Minibinder variants against excinuclease ABC subunit A

The starting design is an 80-residue helical minibinder with an acidic stretch of loop and strand, set against a sequence from Pseudomonadota excinuclease ABC subunit A. All structures and changes in binding here are computed, and none is confirmed by measurement.

Target: MALISTVASAIVSAASPASARDAHLMFPIESALNTAAAQEKLDKGVKLYFGNQKHPNPVKVVGEWATNKKTNAFNKSDKEACEWVFLSAVLELQERARKEGGNAVIDIKSNYKNTETNSNTEYMCGAGNIMAGVALKGTVVKLGAK

Starting design: DERRLRRAMRRLFDYFMDRYDDNDDAYAYMDQFLLLVAALLGVDLDFDDDDDDFDDDDDDDIFDFFYRYMRSILRQARAQ

Backbone model:
């Protein structure tokens, strides 16, 4: 009891902003969407458009949704963990689109720590030592038939 | 005792959540805290974990991740 309390107090006192890791990293969207996991799991019926990527004019705009996902980064590189959690966030947006009767998510941008990063080609990932996170927001729409 | 550990971890987690306006800052310090504990106990952070994803909007899910991580560190330290 006393020894554990003393060690815990020392550790909390030694923890400082300079030793905590939350790296804000930019990774290619294309790389993350082309992993084996992404090719298996992505919903082909819900199109994805990031940033200012060109898309057909929507027939209906349903609304904007946000997702904020975390994953275990233990025993993974930053790129590996970030690609996994990015896929997780995208899948949640696709599921939301399905639930709302949409067939696409447009204007998808990063929103990690409520800071928007708008890019056609990259997403932002917050990488710690054992946890990584991706936050996305996008607009669910219904695109017309071809 | 896992109940004592969980309760102590909850108090620590709530402490960091109260000190920081942004939850991600509190998570970064919890991350660093666990890294320091593993280093002190001579445990490598090379453990498998069975949860891949969790929703950042649910503090209980994030807490459970940190708690299970600490439990894993302590179990390995005792096995050494």
């Amino acid at each position: 009891m006393a020894l554990i309390s003393t060690v815990a107090s020392a550790i909390v006192s030694a923890a400082s902003p300079a030793s905590a890791r939350d790296a804000h990293l930019m990774f290619p969207i294309e790389s993350a969407l082309n992993t084996a996991a992404a090719q298996e799991k992505l919903d082909k019926g819900v199109k994805l458009y990031f940033g200012n990527q060109k898309h057909p004019n929507p027939v209906k705009v349903v609304g904007e949704w946000a997702t904020n996902k975390k994953t275990n980064a233990f025993n993974k590189s930053d790129k590996e963990a970030c690609e996994w959690v990015f896929l997780s966030a995208v899948l949640e947006l696709q599921e939301r689109a399905r639930k709302e009767g949409g067939n696409a998510v447009i204007d998808i941008k990063s929103n990690y720590k409520n800071t928007e990063t708008n890019s056609n080609t990259e997403y932002m990932c917050g990488a710690g030592n054992i946890m990584a996170g991706v936050a996305l927001k996008g607009t669910v729409v219904k695109l017309g038939a071809k | 005792d896992e109940r004592r550990l969980r309760r102590a971890m909850r108090r620590l987690f709530d402490y960091f959540m109260d000190r920081y306006d942004d939850n991600d800052d509190a998570y970064a310090y919890m991350d660093q805290f666990l890294l320091l504990v593993a280093a002190l106990l001579g445990v490598d952070l090379d453990f498998d974990d069975d949860d891949d994803d969790f929703d950042d909007d649910d503090d209980d899910d994030i807490f459970d991740f940190f708690y299970r991580y600490m439990r894993s560190i302590l179990r390995q330290a005792r096995a050494q």

The binder's second and third helices gather around target N129, I130 and M131, and the second also reaches target I11 and K113. The acidic stretch runs beside the target strand from N68 to N72, pairing backbones with it.

Variant 1. F54E replaces a strand residue that packs against target K70 and T71 and shares a backbone hydrogen bond with K70. The result is a predicted loss. E54 holds no steady contact, and binder D52 loses its backbone bond to target T71. The ring probably helps seat the strand.

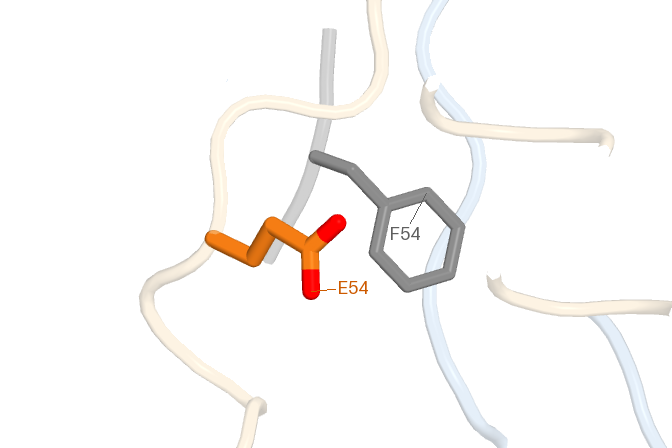
F54E with the old binder overlaid on the new pose, old side chain gray and new orange; no target residue (blue in these close-ups) is near enough to draw. Dashes in these pictures mark polar contacts in a single prediction; only those that persist from model to model count as bonds in the text.

Variant 2. V37I/F65I changes a second-helix valine that grazes target I11 and a third-helix ring lying against target N72, I130 and M131. A loss is predicted, but the pose is too uncertain to read new contacts. Removing the ring may leave a gap, though either replacement could be responsible.

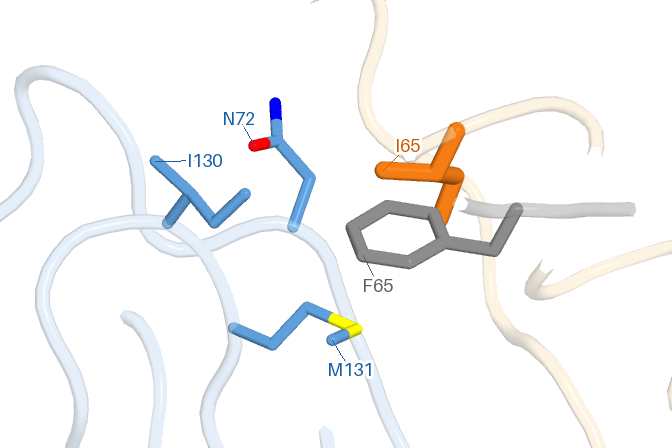
F65I with target N72, I130 and M131.

Variant 3. In D31E/Y69A, the old aspartate hydrogen-bonds to the target backbone from N129 to M131, and the tyrosine covers target F74 and I130. The pair gives a predicted loss. E31 keeps the backbone bonds but loses a further bond to N129, while A69 only brushes F74. Lost aromatic packing is a plausible cause, though not an isolated one.

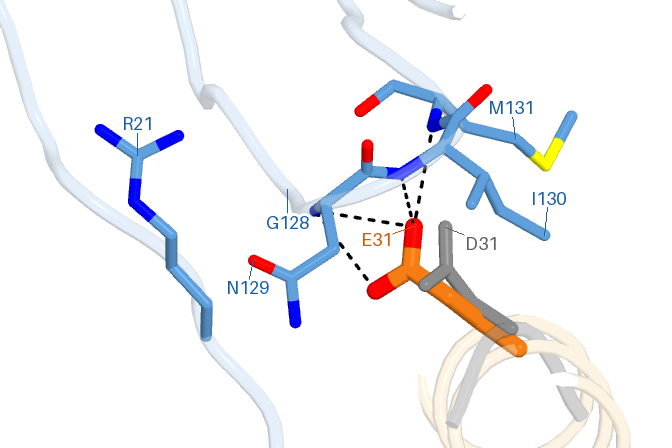
D31E with target R21 and G128 to M131.

Variant 4. A28E/L34V alters the second helix, where the alanine lightly touches target A20 to D22 and the leucine rests on target I130. Predicted binding is about unchanged. V34 still reaches I130. E28 forms a salt bridge with target K113 but sits near the like-charged target D22, so attraction and repulsion may cancel.

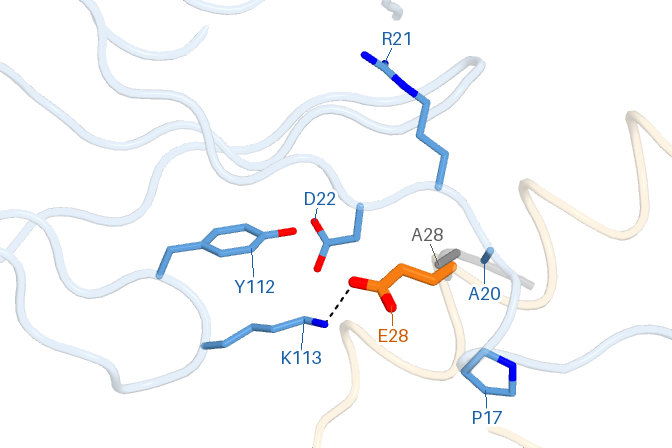
A28E with target P17, A20, R21, D22, Y112 and K113.

Variant 5. F33M/D49E replaces a helix residue against target I11 and a loop residue just touching target N72. The prediction stays level. Both new side chains keep those contacts, probably because each preserves the general chemistry of the old one.

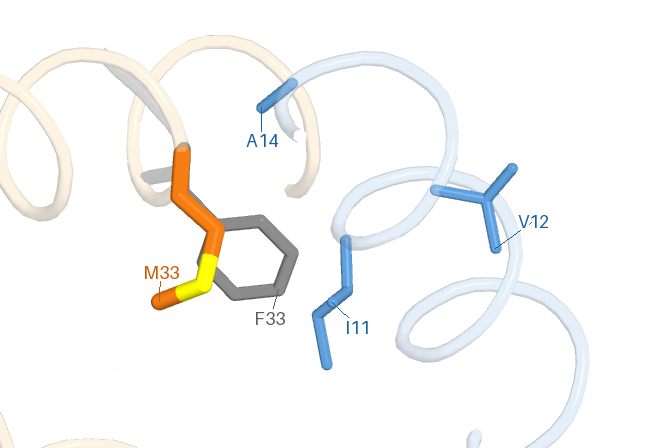
F33M with target I11, V12 and A14.

Variant 6. F54N puts a small amide in place of the ring on target K70 and T71. Binding shows a predicted loss. N54 scarcely meets K70, and the backbone bonds from binder positions 52 and 54 disappear. Since glutamate does likewise, the likely problem is the missing hydrophobic bulk rather than charge alone.

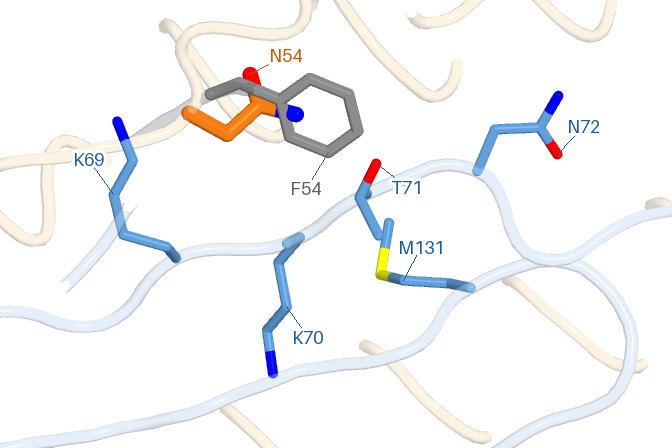
F54N with target K69 to N72 and M131.

Variant 7. L35V shortens a second-helix side chain that leans on target N129. It brings a predicted gain and becomes the working design. V35 touches the same residue, so the contacts do not explain the improvement.

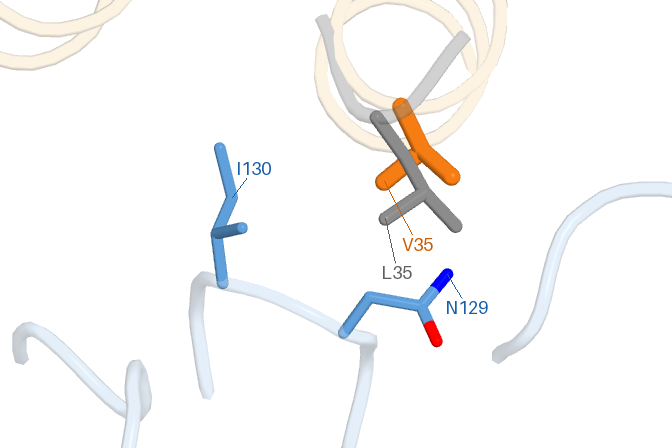
L35V with target N129 and I130.

Variant 8. Y29Q replaces a second-helix ring that, in the working design, lies on target S16 and P17. A gain is predicted, and Q29 is carried forward. It only skims target A14 and A20, but binder F33 now meets target A10, and binder L40 and L41 meet target T6, as some contacts nearby drop away. Removing the ring may let the helix settle differently along the target's first helix.

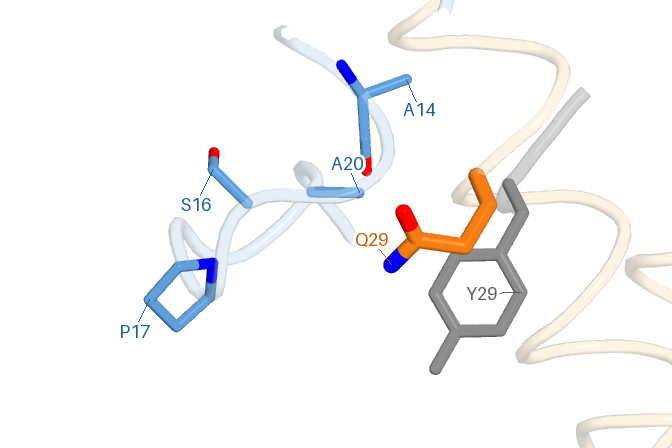
Y29Q with target A14, S16, P17 and A20.

Variant 9. D51P/D56V changes loop residues on either side of the binder strand. D51 grazes target N72, while D56 bonds to target N68, including backbone to backbone, and forms a salt bridge with target K70. The outcome is a predicted loss. P51 packs on N72 and V56 on K70, but the salt bridge and the N68 bonds are gone, which may outweigh the new packing.

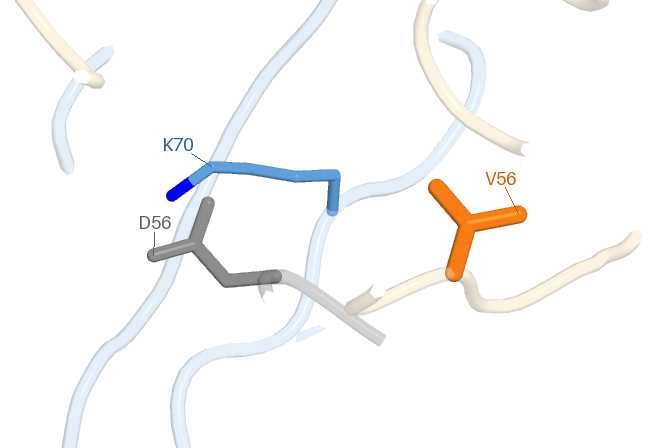
D56V with target K70, the old binder overlaid on the new pose.

Variant 10. F66H/Y69V replaces third-helix rings that cover target I130 and M131, and target F74 and I130, respectively. The predicted loss is large. H66 keeps only M131 and V69 only F74, and binder D31 loses its hydrogen bonds to target N129. Uncovering I130 probably loosens this whole patch, although the replacements cannot be judged separately.

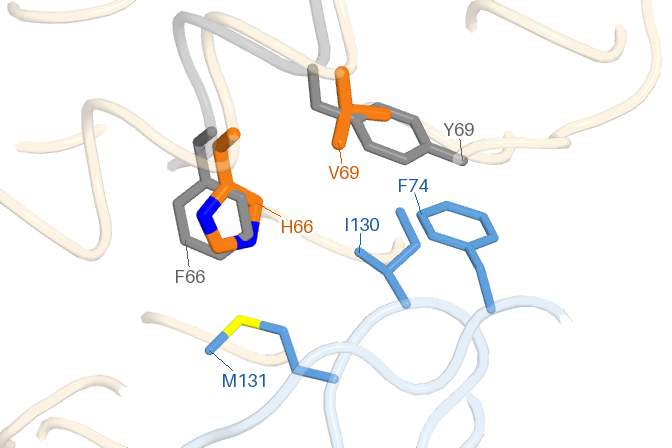
F66H and Y69V with target F74, I130 and M131.

Variant 11. D56V alone removes the aspartate that bonds to target N68 and pairs with the charge of target K70. This gives a predicted loss. V56 packs on K70 and makes its backbone bond there instead of at N68. In this setting, the new packing apparently does not repay the lost polar contacts.

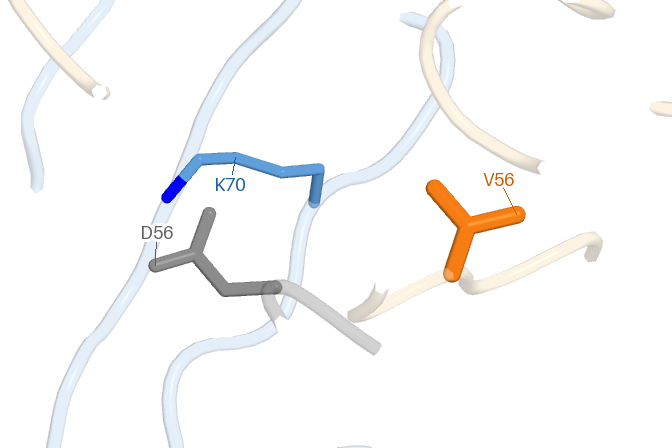
D56V with target K70, shown with the old binder laid onto the new pose.

Variant 12. A77G changes a third-helix residue with no steady target contact. The computed result is a loss. G77 makes no lasting contact either, and binder L74 leaves target L3. Glycine's flexibility may weaken the end of the helix.

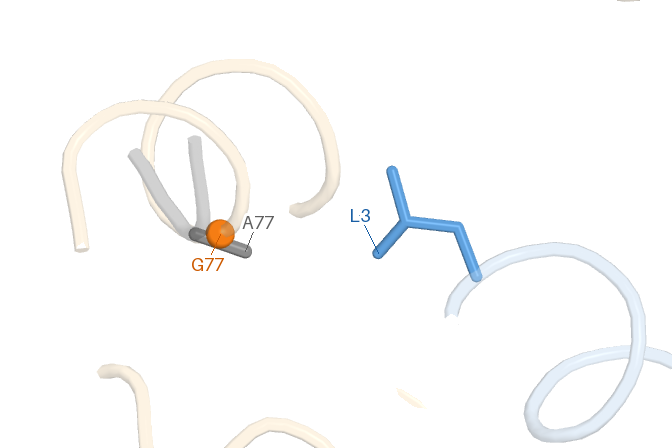
A77G with target L3.

Variant 13. D57N neutralizes a loop residue that has no regular partner on the target. Predicted binding hardly moves. N57 also stays free, which suggests this charge matters little.

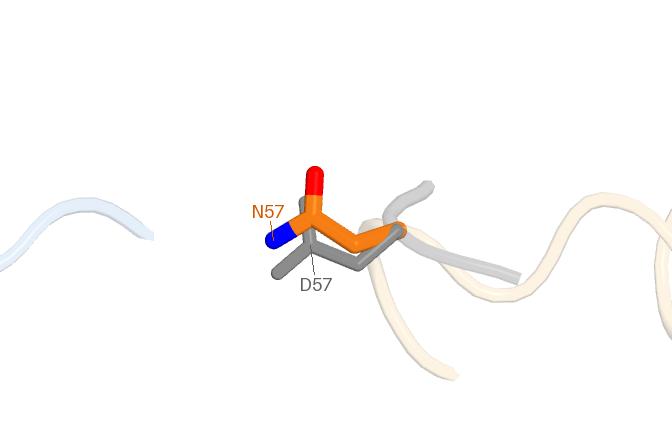
D57N, with no target residue near enough to draw.

Variant 14. D24N/D56V removes aspartates that both form salt bridges with target K70. Second-helix D24 also packs on target Y112 and K113, and D56 bonds to target N68. Together they yield a predicted gain and enter the working design. N24 hydrogen-bonds to K70 and keeps its packing, while V56 lies against N68 and K70 with the backbone bond to N68 intact. Comparison with variant 11 shows that D24N helps when V56 is present, perhaps by letting the loop keep its original pairing. D24N alone is untested.

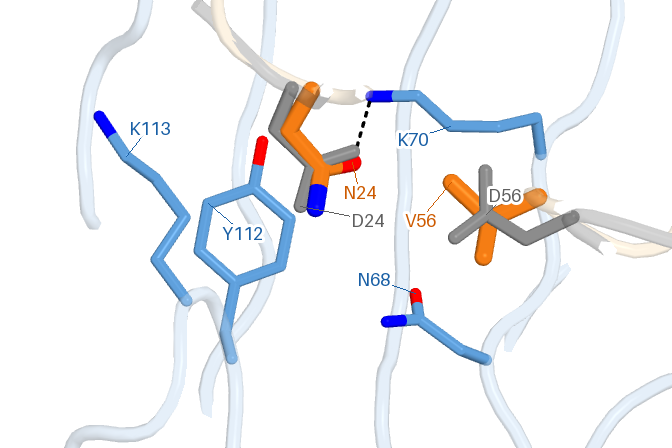
D24N and D56V with target N68, K70, Y112 and K113.

Variant 15. D49T/D53V replaces a loop residue at the edge of target N72 and a strand residue hydrogen-bonded to target S88. The prediction is a gain, and both are kept. T49 has no steady contact, whereas V53 nestles against target K69, W84 and S88, and binder D50 adds a backbone bond to target N72. Valine suits both a strand and a tryptophan neighbor, a plausible explanation, though its share is not isolated.

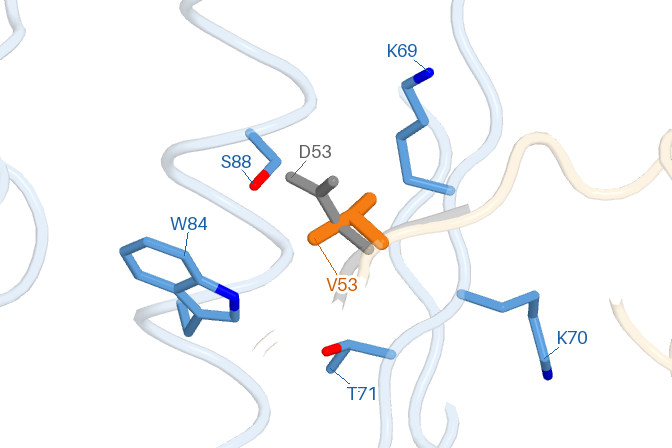
D53V with target K69 to T71, W84 and S88.

Variant 16. D46Q changes a loop residue without a stable target contact. No real change is predicted. Q46 is equally unengaged, and the replacement is not kept.

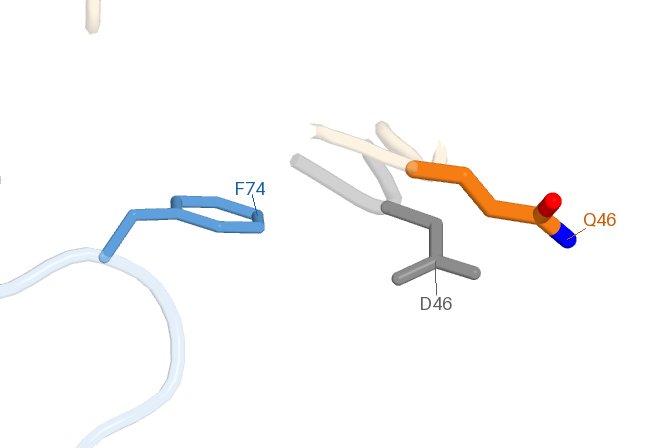
D46Q with target F74.

The best design overall is variant 15, carrying D24N/Y29Q/L35V/D49T/D53V/D56V. It shows a large predicted gain over the start, with a confidently modelled interface.

Final design: DERRLRRAMRRLFDYFMDRYDDNNDAYAQMDQFLVLVAALLGVDLDFDTDDDVFDVDDDDDIFDFFYRYMRSILRQARAQ

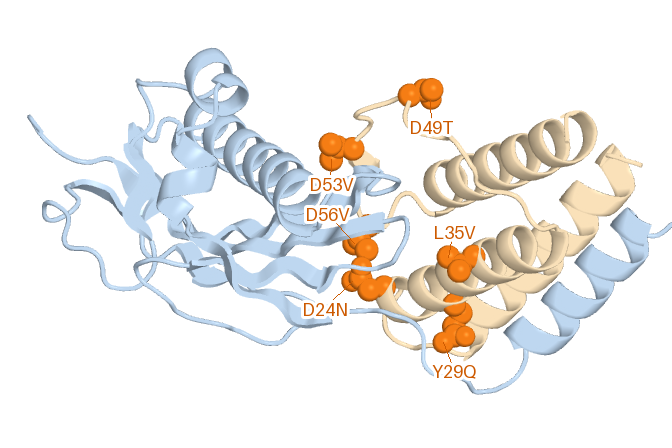
The final complex, target pale blue and binder pale orange, with side chains that differ from the start as orange spheres.

The predictions favor a binder that covers target F74, I130 and M131 with aromatic side chains at positions 65, 66 and 69, while binder D31 bonds to the target backbone from N129 to M131. Support for these residues comes from paired replacements. Along the target strand, the models favor backbone pairing, a ring at binder position 54 and, tentatively, valine at 53 against target W84. Near target K70, binder N24 and V56 are favored together. On the second helix, valine at 35 and glutamine at 29 do better than the larger originals, with nonpolar residues at 33, 37, 40 and 41 lining the target's first helix. The changes to avoid, by these predictions, are polar residues at 54, loss of the third-helix rings, V56 while D24 remains, and glycine at 77.